# Side-chain preferences at a nanobody interface with small nuclear ribonucleoprotein G

The target was small nuclear ribonucleoprotein G, with the sequence: MSKAHPPELKKFMDKKLSLRLNGGRHVQGILRGFDPFMNLVLDESTGDHQNNIGMVVIRGNSIIMLEALERV

The starting nanobody, numbered sequentially rather than by an antibody scheme, was: EVQLVESGGGVVQPGRSLRLSCAASGFTFSNYIMHWVRQAPGKGLEWIGNIFPDGYTMYNPSLKSLVTISRDDSTNTLYLQMNSLRAEDTAIYYCARDSAPGDPYEEIAYWGKGTLVTVSS

Modelled complex:
């Protein structure tokens, strides 16, 4: 699975995403912002242990896989 | 102790501009990503944007044409300039600091008390 380009990320605004990150980490959250470098801001986020981690910044270079959990 | 204090809110007429400030203390302000987030009455949090230590900014695409974030590291102050205000911009506006970098994600962990902006005639 490759990274999405910024124009494709616009379609995912306000949608719940699932991300696989470097180091075997996983996070889910609602896309609230992004930039051309695939840095993301997610809200209502949950981490590896289903823990609520709130609003987070995801660095684009840490994303291995991104998928939408909701229809775009 | 990390402290963030927003100011500049108040009642403003539609179509006007408003500049909010956030005074930071208790940490090395120039080292951190700073964010603006708002919450309209009865709504969830809406991320507005951020600014990195080097001045690079990210914005919510829905708001990008209406807002500008800047920082003054010499006074430890974060700013939000809002233009062409509308009734739907009525909200509590929070400044927030990112957590220290380390893992693949950085929590927005420290929040101010907020400043209320009411856009009304």
């Amino acid at each position: 699975m490759s990274k999405a380009h910024p124009p494709e990320l616009k379609k995912f605004m306000d949608k719940k995403l699932s991300l696989r990150l470097n180091g075997g980490r996983h996070v889910q959250g609602i896309l609230r912002g992004f930039d051309p470098f695939m840095n993301l801001v997610l809200d209502e986020s949950t981490g590896d242990h289903q823990n609520n981690i709130g609003m987070v910044v995801i660095r684009g270079n840490s994303i291995i896989m991104l998928e939408a959990l909701e229809r775009v | 102790e990390v402290q963030l204090v927003e100011s500049g809110g108040g009642v403003v007429q539609p179509g006007r501009s408003l500049r909010l400030s956030c005074a930071a203390s208790g940490f090395t302000f120039s080292n951190y990503i700073m964010h603006w987030v708002r919450q309209a009455p009865g709504k969830g949090l809406e991320w507005i944007g951020n600014i990195f230590p080097d001045g690079y900014t990210m914005y919510n695409p829905s708001l990008k044409s209406l807002v500008t974030i800047s920082r003054d590291d010499s006074t430890n102050t974060l700013y939000l300039q809002m233009n062409s205000l509308r009734a739907e911009d009525t909200a509590i506006y929070y400044c927030a600091r990112d957590s220290a970098p380390g893992d693949p994600y950085e929590e927005i962990a420290y929040w101010g008390k907020g400043t209320l902006v009411t856009v009304s005639s």

All structures and effects on binding described here are computed, and should be read as plausible estimates rather than measurements.

## CDR3 and CDR1

The first design carried Glu107Asp in the binder's CDR3 and was predicted to bind worse than the starting nanobody. The edit kept the negative charge while shortening the side chain by a methylene group. Neither molecule could be placed on the target with confidence, so no contacts were available to explain the difference.

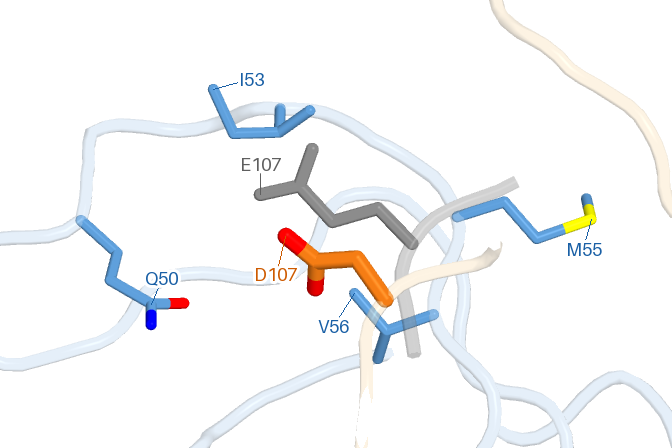
Glu107Asp, with the old side chain in gray, the new one in orange, and target Gln50, Ile53, Met55 and Val56 in blue. Each close-up shows one of several predicted models, with close polar atoms joined by dashes; some don't hold up in repeat predictions, and the text doesn't count them.

His35Gln, in CDR1, also gave a design predicted to bind worse. It exchanged an imidazole ring for a more flexible amide, but the binding geometry remained uncertain and offered no structural explanation. The starting nanobody remained the working design, the one on which the next edit was made.

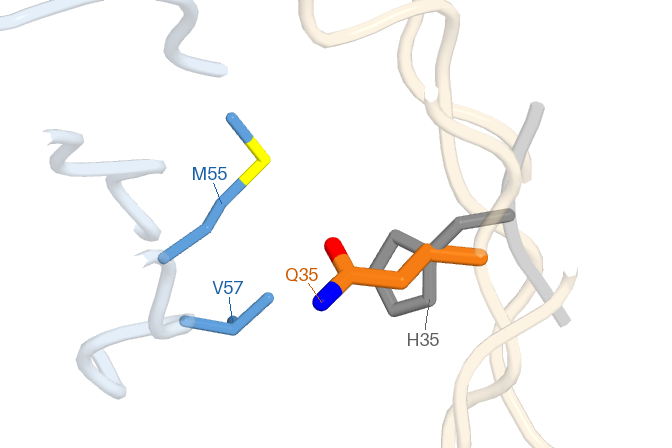
His35Gln, shown with target Met55 and Val57.

With Glu107Lys, which reversed the charge at this CDR3 position, the nanobody was predicted to bind better. A well-defined complex now emerged, in which the lysine lay against target Ile53. Lysine carries its charge at the end of a long hydrocarbon chain, which can cover a nonpolar neighbour while the amino group stays solvated. Given the earlier result with aspartate, the position seemed to prefer a long side chain without negative charge, although length and charge could not be separated. Lys107 was carried forward in the working design.

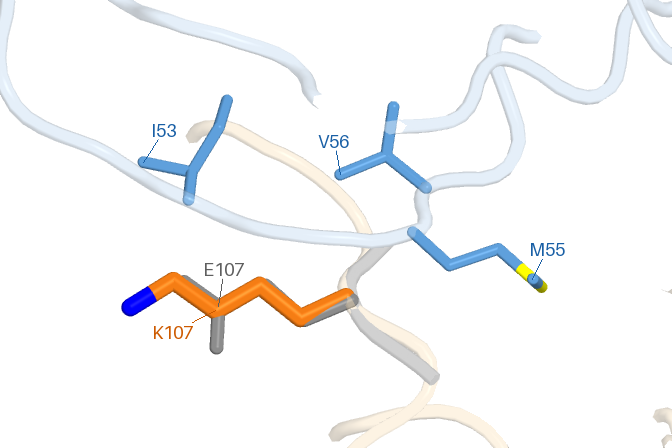
Glu107Lys, shown with target Ile53, Met55 and Val56.

The next design introduced Tyr105Thr, also in CDR3, and was predicted to bind worse than the working design. The tyrosine had formed hydrogen bonds with the backbone of target His26 and with target Asp48, while resting against target Val27 and Ile53. With threonine, the complex could no longer be modelled reliably. Threonine retains a hydroxyl, but it probably lacked both the reach to serve those polar partners and the broad surface of the ring.

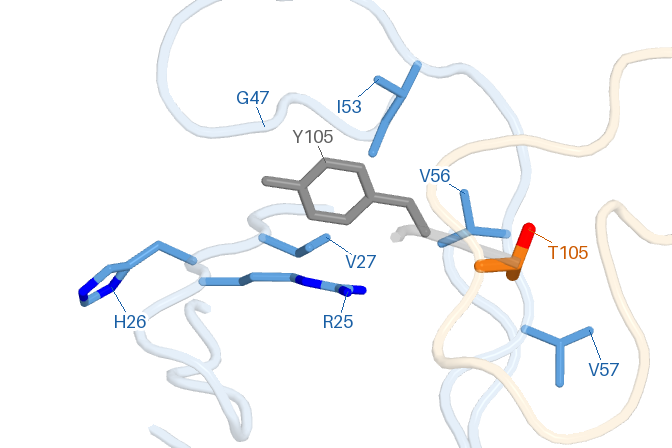
Tyr105Thr, with surrounding target residues including His26, Val27, Gly47 and Ile53.

## Around target Val41 and Val57

Asn50Ile, in CDR2, produced a design predicted to bind far worse. The asparagine had only grazed target Val41, and with isoleucine the nanobody had no dependable placement. A hydrophobic residue might appear a natural partner for valine, and so slight an original contact did not explain so large a loss. One possibility is that the branched side chain disturbed the nanobody's own structure beneath the binding surface.

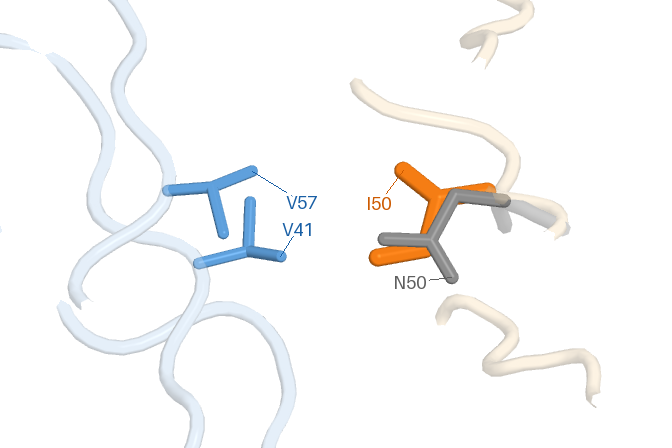
Asn50Ile, shown with target Val41 and Val57.

The design bearing Glu106Tyr in CDR3 was predicted to bind worse. Glu106 had engaged the target in two ways, through a main-chain hydrogen bond to the backbone of Val57 and through a salt bridge to Arg59. The tyrosine design settled into no convincing arrangement on the target. Although an aromatic ring can stack against arginine, it cannot supply the opposite charge, and the missing ion pair was a likely cause.

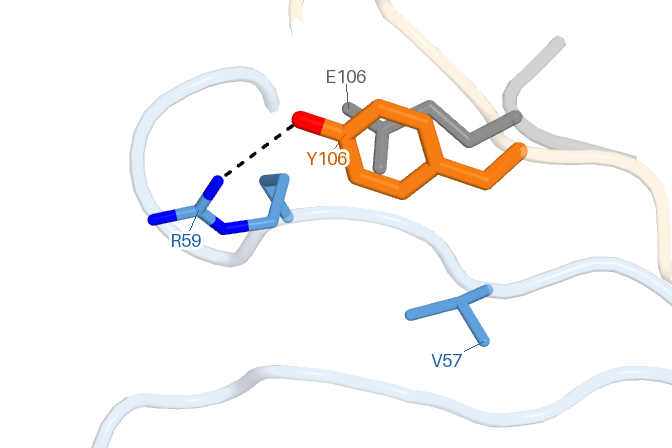
Glu106Tyr, shown with target Val57 and Arg59.

At the base of CDR3, Asp98Leu led to a prediction of worse binding. The aspartate had made no persistent contact with the target, whereas leucine reached target Val57. Elsewhere, however, binder Tyr56 lost its hydrogen bond and close contact with target Asp35, as well as its contact with target Phe37. The bulkier residue may have shifted the nanobody so that a local hydrophobic gain came at the expense of CDR2. The working design still differed from the start only by Glu107Lys.

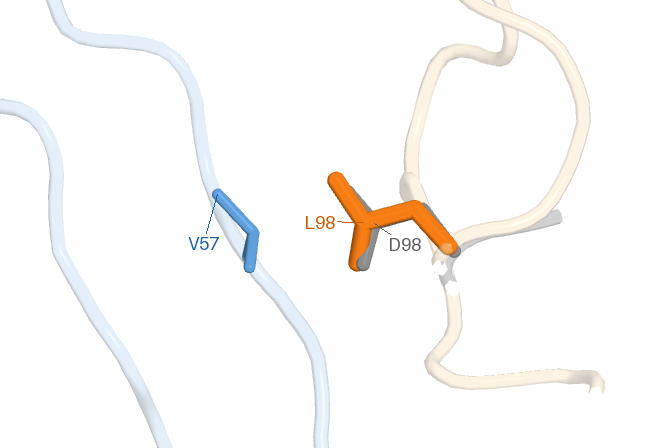
Asp98Leu, shown with target Val57.

## CDR2 and the base of CDR3

Phe52Trp enlarged an aromatic residue in CDR2, and the resulting design was predicted to bind far better. Phenylalanine had made only glancing contact with target Arg59, while tryptophan sat against target Asn39. The larger indole presumably spanned a gap that the phenyl ring left open, offering a flat face well suited to lying alongside an amide. Trp52 joined Lys107 in the working design.

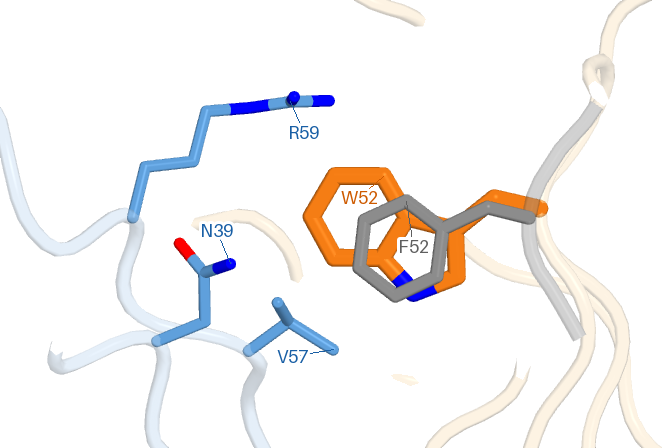
Phe52Trp, shown with target Asn39, Val57 and Arg59.

Further along CDR2, Met58Leu yielded a design predicted to bind far worse. Methionine had nestled against target Phe34, Asp35 and Asn39, and with leucine the nanobody's position became uncertain. The two residues are similar in size and both hydrophobic, but methionine is unbranched and flexible, whereas leucine is shorter and forked. The result suggested that this site depended on shape as well as nonpolar character.

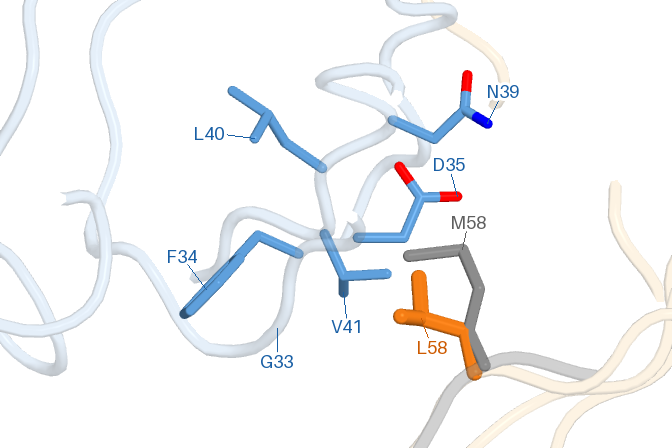
Met58Leu, with surrounding target residues including Phe34, Asp35, Asn39 and Leu40.

When Asp98Thr was introduced at the base of CDR3, the nanobody was predicted to bind better. In the working design the aspartate brushed target Val57, and the threonine had no lasting contact with the target at all. The other differences lay at a distance: binder Trp52 gained contact with target Arg59, while binder Tyr105 lost contact with target Val27. The benefit was therefore probably indirect. A small, uncharged residue may have let the loops settle more favorably, without the bulk that leucine had added. The edit was kept, so the working design now contained Trp52, Thr98 and Lys107.

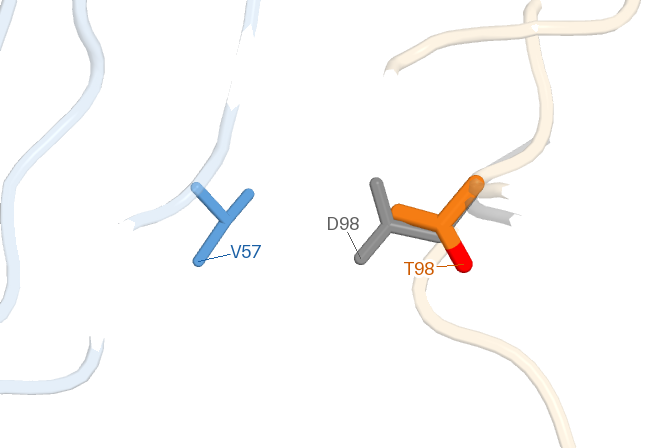
Asp98Thr, shown with target Val57.

Trp52Met, in CDR2, gave a design predicted to bind far worse. Tryptophan had by now been lying against both Asn39 and Arg59 of the target, and methionine retained only the latter. In CDR3, Glu106 also lost its close packing with target Arg59, and Lys107 its contact with target Val56. Neither phenylalanine nor methionine had engaged target Asn39, which supported the inference that the breadth of the indole mattered, perhaps also by steadying the neighbouring loop.

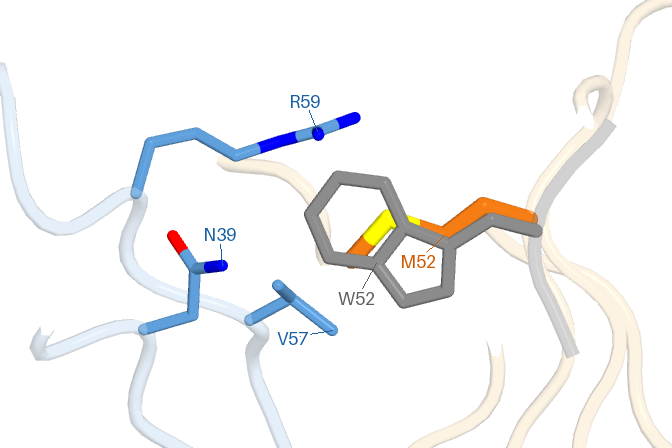
Trp52Met, shown with target Asn39, Val57 and Arg59.

Predicted binding was essentially unchanged by Tyr59His in CDR2. The tyrosine had only skimmed target Phe34, and histidine made no consistent contact. Binder Lys107 again lost its contact with target Val56, here with no evident cost. Position 59 thus appeared peripheral, despite following Met58 directly in the sequence, and the working design retained tyrosine.

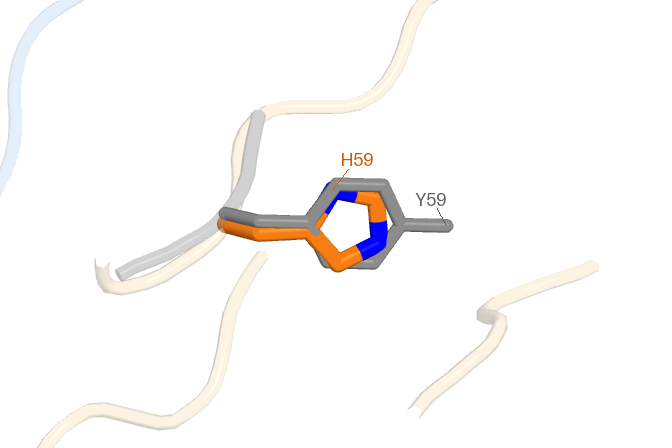
Tyr59His, with no target residue near enough to be drawn.

## The CDR3 contacts and the patch around target Asp35

The design with Tyr105Arg in CDR3 was predicted to bind worse. Tyrosine had been hydrogen-bonded to the backbone of target His26 and to both the backbone and side chain of target Asp48, and had lain against target Gly47 and Ile53. Arginine kept the bond to His26, formed a salt bridge with Asp48, and contacted target Leu21, Arg25, Val27 and Ile58, which brought its positive charge close to that of Arg25.

Other contacts rearranged as well. Binder Pro104 came to rest on target Leu21, Arg25 and Ser62 but lost its backbone hydrogen bond to Arg25, and binder Trp52 and Glu106 both lost their packing against target Arg59. Charge repulsion and these displaced interactions plausibly outweighed the new contacts, so the added salt bridge was by itself a poor guide to the outcome.

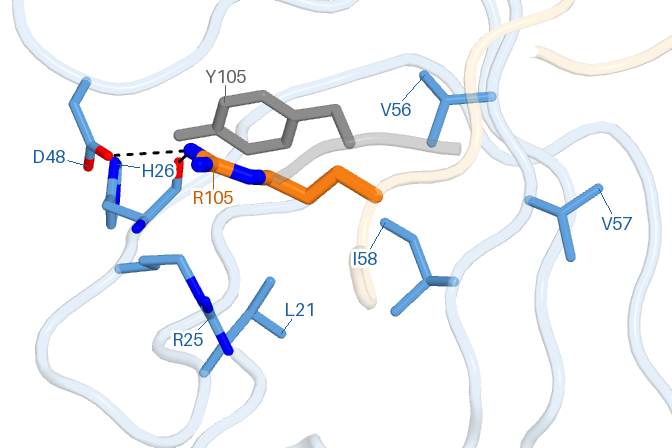
Tyr105Arg, with surrounding target residues including Leu21, Arg25, His26, Asp48 and Ile58.

In CDR2, Met58Gln led to a prediction of far worse binding. Methionine had fitted against target Phe34, Asp35, Asn39 and Leu40. Glutamine stayed in contact with Asp35 and formed hydrogen bonds to it and to the backbone of Asn39, but no longer lay against Phe34 or Leu40. Those bonds probably did not repay the loss of nonpolar contact and the cost of removing an amide from water. Leucine had preserved the hydrophobicity of methionine and glutamine roughly its shape, and the site seemed to require both.

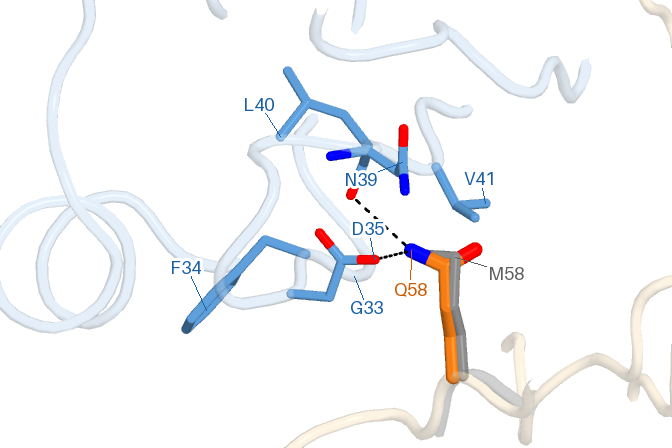
Met58Gln, with surrounding target residues including Phe34, Asp35, Asn39 and Leu40.

After the CDR3 edit Glu106Ser, the nanobody was predicted to bind worse. Serine preserved the main-chain hydrogen bond with target Val57 and also leaned against that residue, but gave up the glutamate's salt bridge and packing with target Arg59. Binder Tyr105 regained contact with target Val27, while Lys107 parted from target Val56. Because the backbone pairing survived, the loss pointed to the side-chain interaction with Arg59.

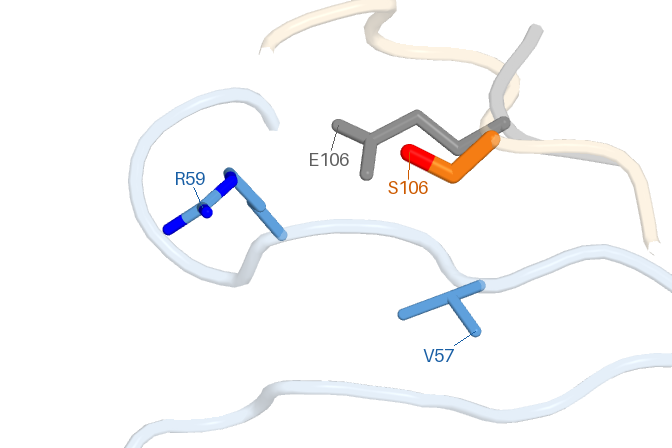
Glu106Ser, shown with target Val57 and Arg59.

The design carrying Glu106Thr was likewise predicted to bind worse than the working design. Threonine kept the backbone bond to target Val57 and rested against it, without engaging target Arg59. Binder Tyr105 gained contact with target Val27 and lost it with target Gly47. Tyrosine, serine and threonine had all fallen short of glutamate despite their different sizes, consistent with a need for a negative charge able to reach the arginine.

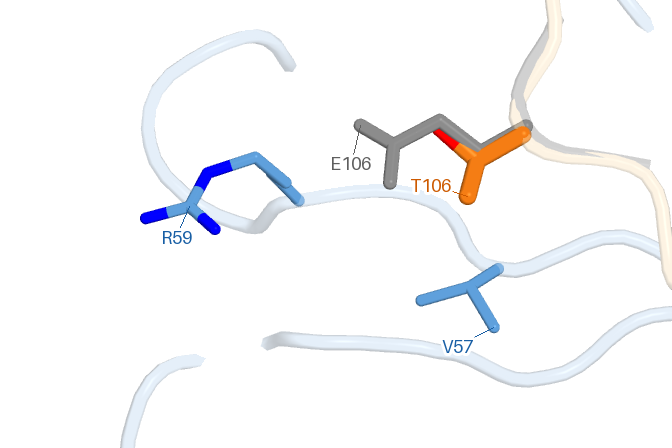
Glu106Thr, shown with target Val57 and Arg59.

## The interface as a whole

The best design combined Phe52Trp, Asp98Thr and Glu107Lys. It was predicted to bind far better than the starting nanobody, and its interface was modelled with confidence.

Its sequence was: EVQLVESGGGVVQPGRSLRLSCAASGFTFSNYIMHWVRQAPGKGLEWIGNIWPDGYTMYNPSLKSLVTISRDDSTNTLYLQMNSLRAEDTAIYYCARTSAPGDPYEKIAYWGKGTLVTVSS

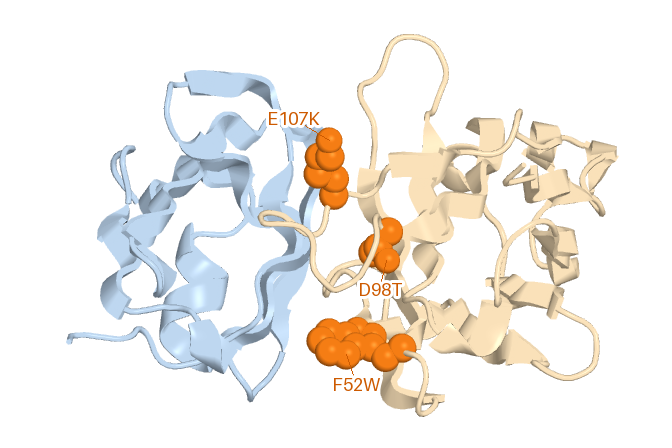
The whole final complex, with the target in pale blue, the binder in pale orange, and the side chains changed by Phe52Trp, Asp98Thr and Glu107Lys as orange spheres.

In this model, CDR3 ran alongside a target strand, with the backbones of binder Glu106 and Ile108 bonded to those of target Val57 and Met55, respectively. CDR2 covered the target segment from Phe34 to Leu40, where binder Tyr56 met Asp35 and Phe37. The nanobody framework contributed as well: Val37 touched target Met55, Trp47 lay across target Arg32, Gly33, Val41 and Met55, and Pro61 rested on target Met13 and Phe34. These framework residues, like Tyr56, Pro104 and Ile108, were never edited, so their preferences remained untested.

Among the binder positions examined, the predictions favored a broad aromatic ring at 52, spanning target Asn39 and Arg59, and a flexible, unbranched hydrophobic residue at 58. In CDR3 they favored tyrosine at 105 for its combined ring and hydroxyl, glutamate at 106 opposite target Arg59, and lysine at 107 along target Ile53 and Val56. They also preferred small, neutral, polar residues at two positions with little direct contact, asparagine at 50 and threonine at 98, while position 59 tolerated histidine. They disfavored branched hydrophobic replacements at 50, 58 and 98, glutamine at 35 or 58, smaller side chains at 52, a short or positively charged residue at 105, loss of the acid at 106, and an acid at 107.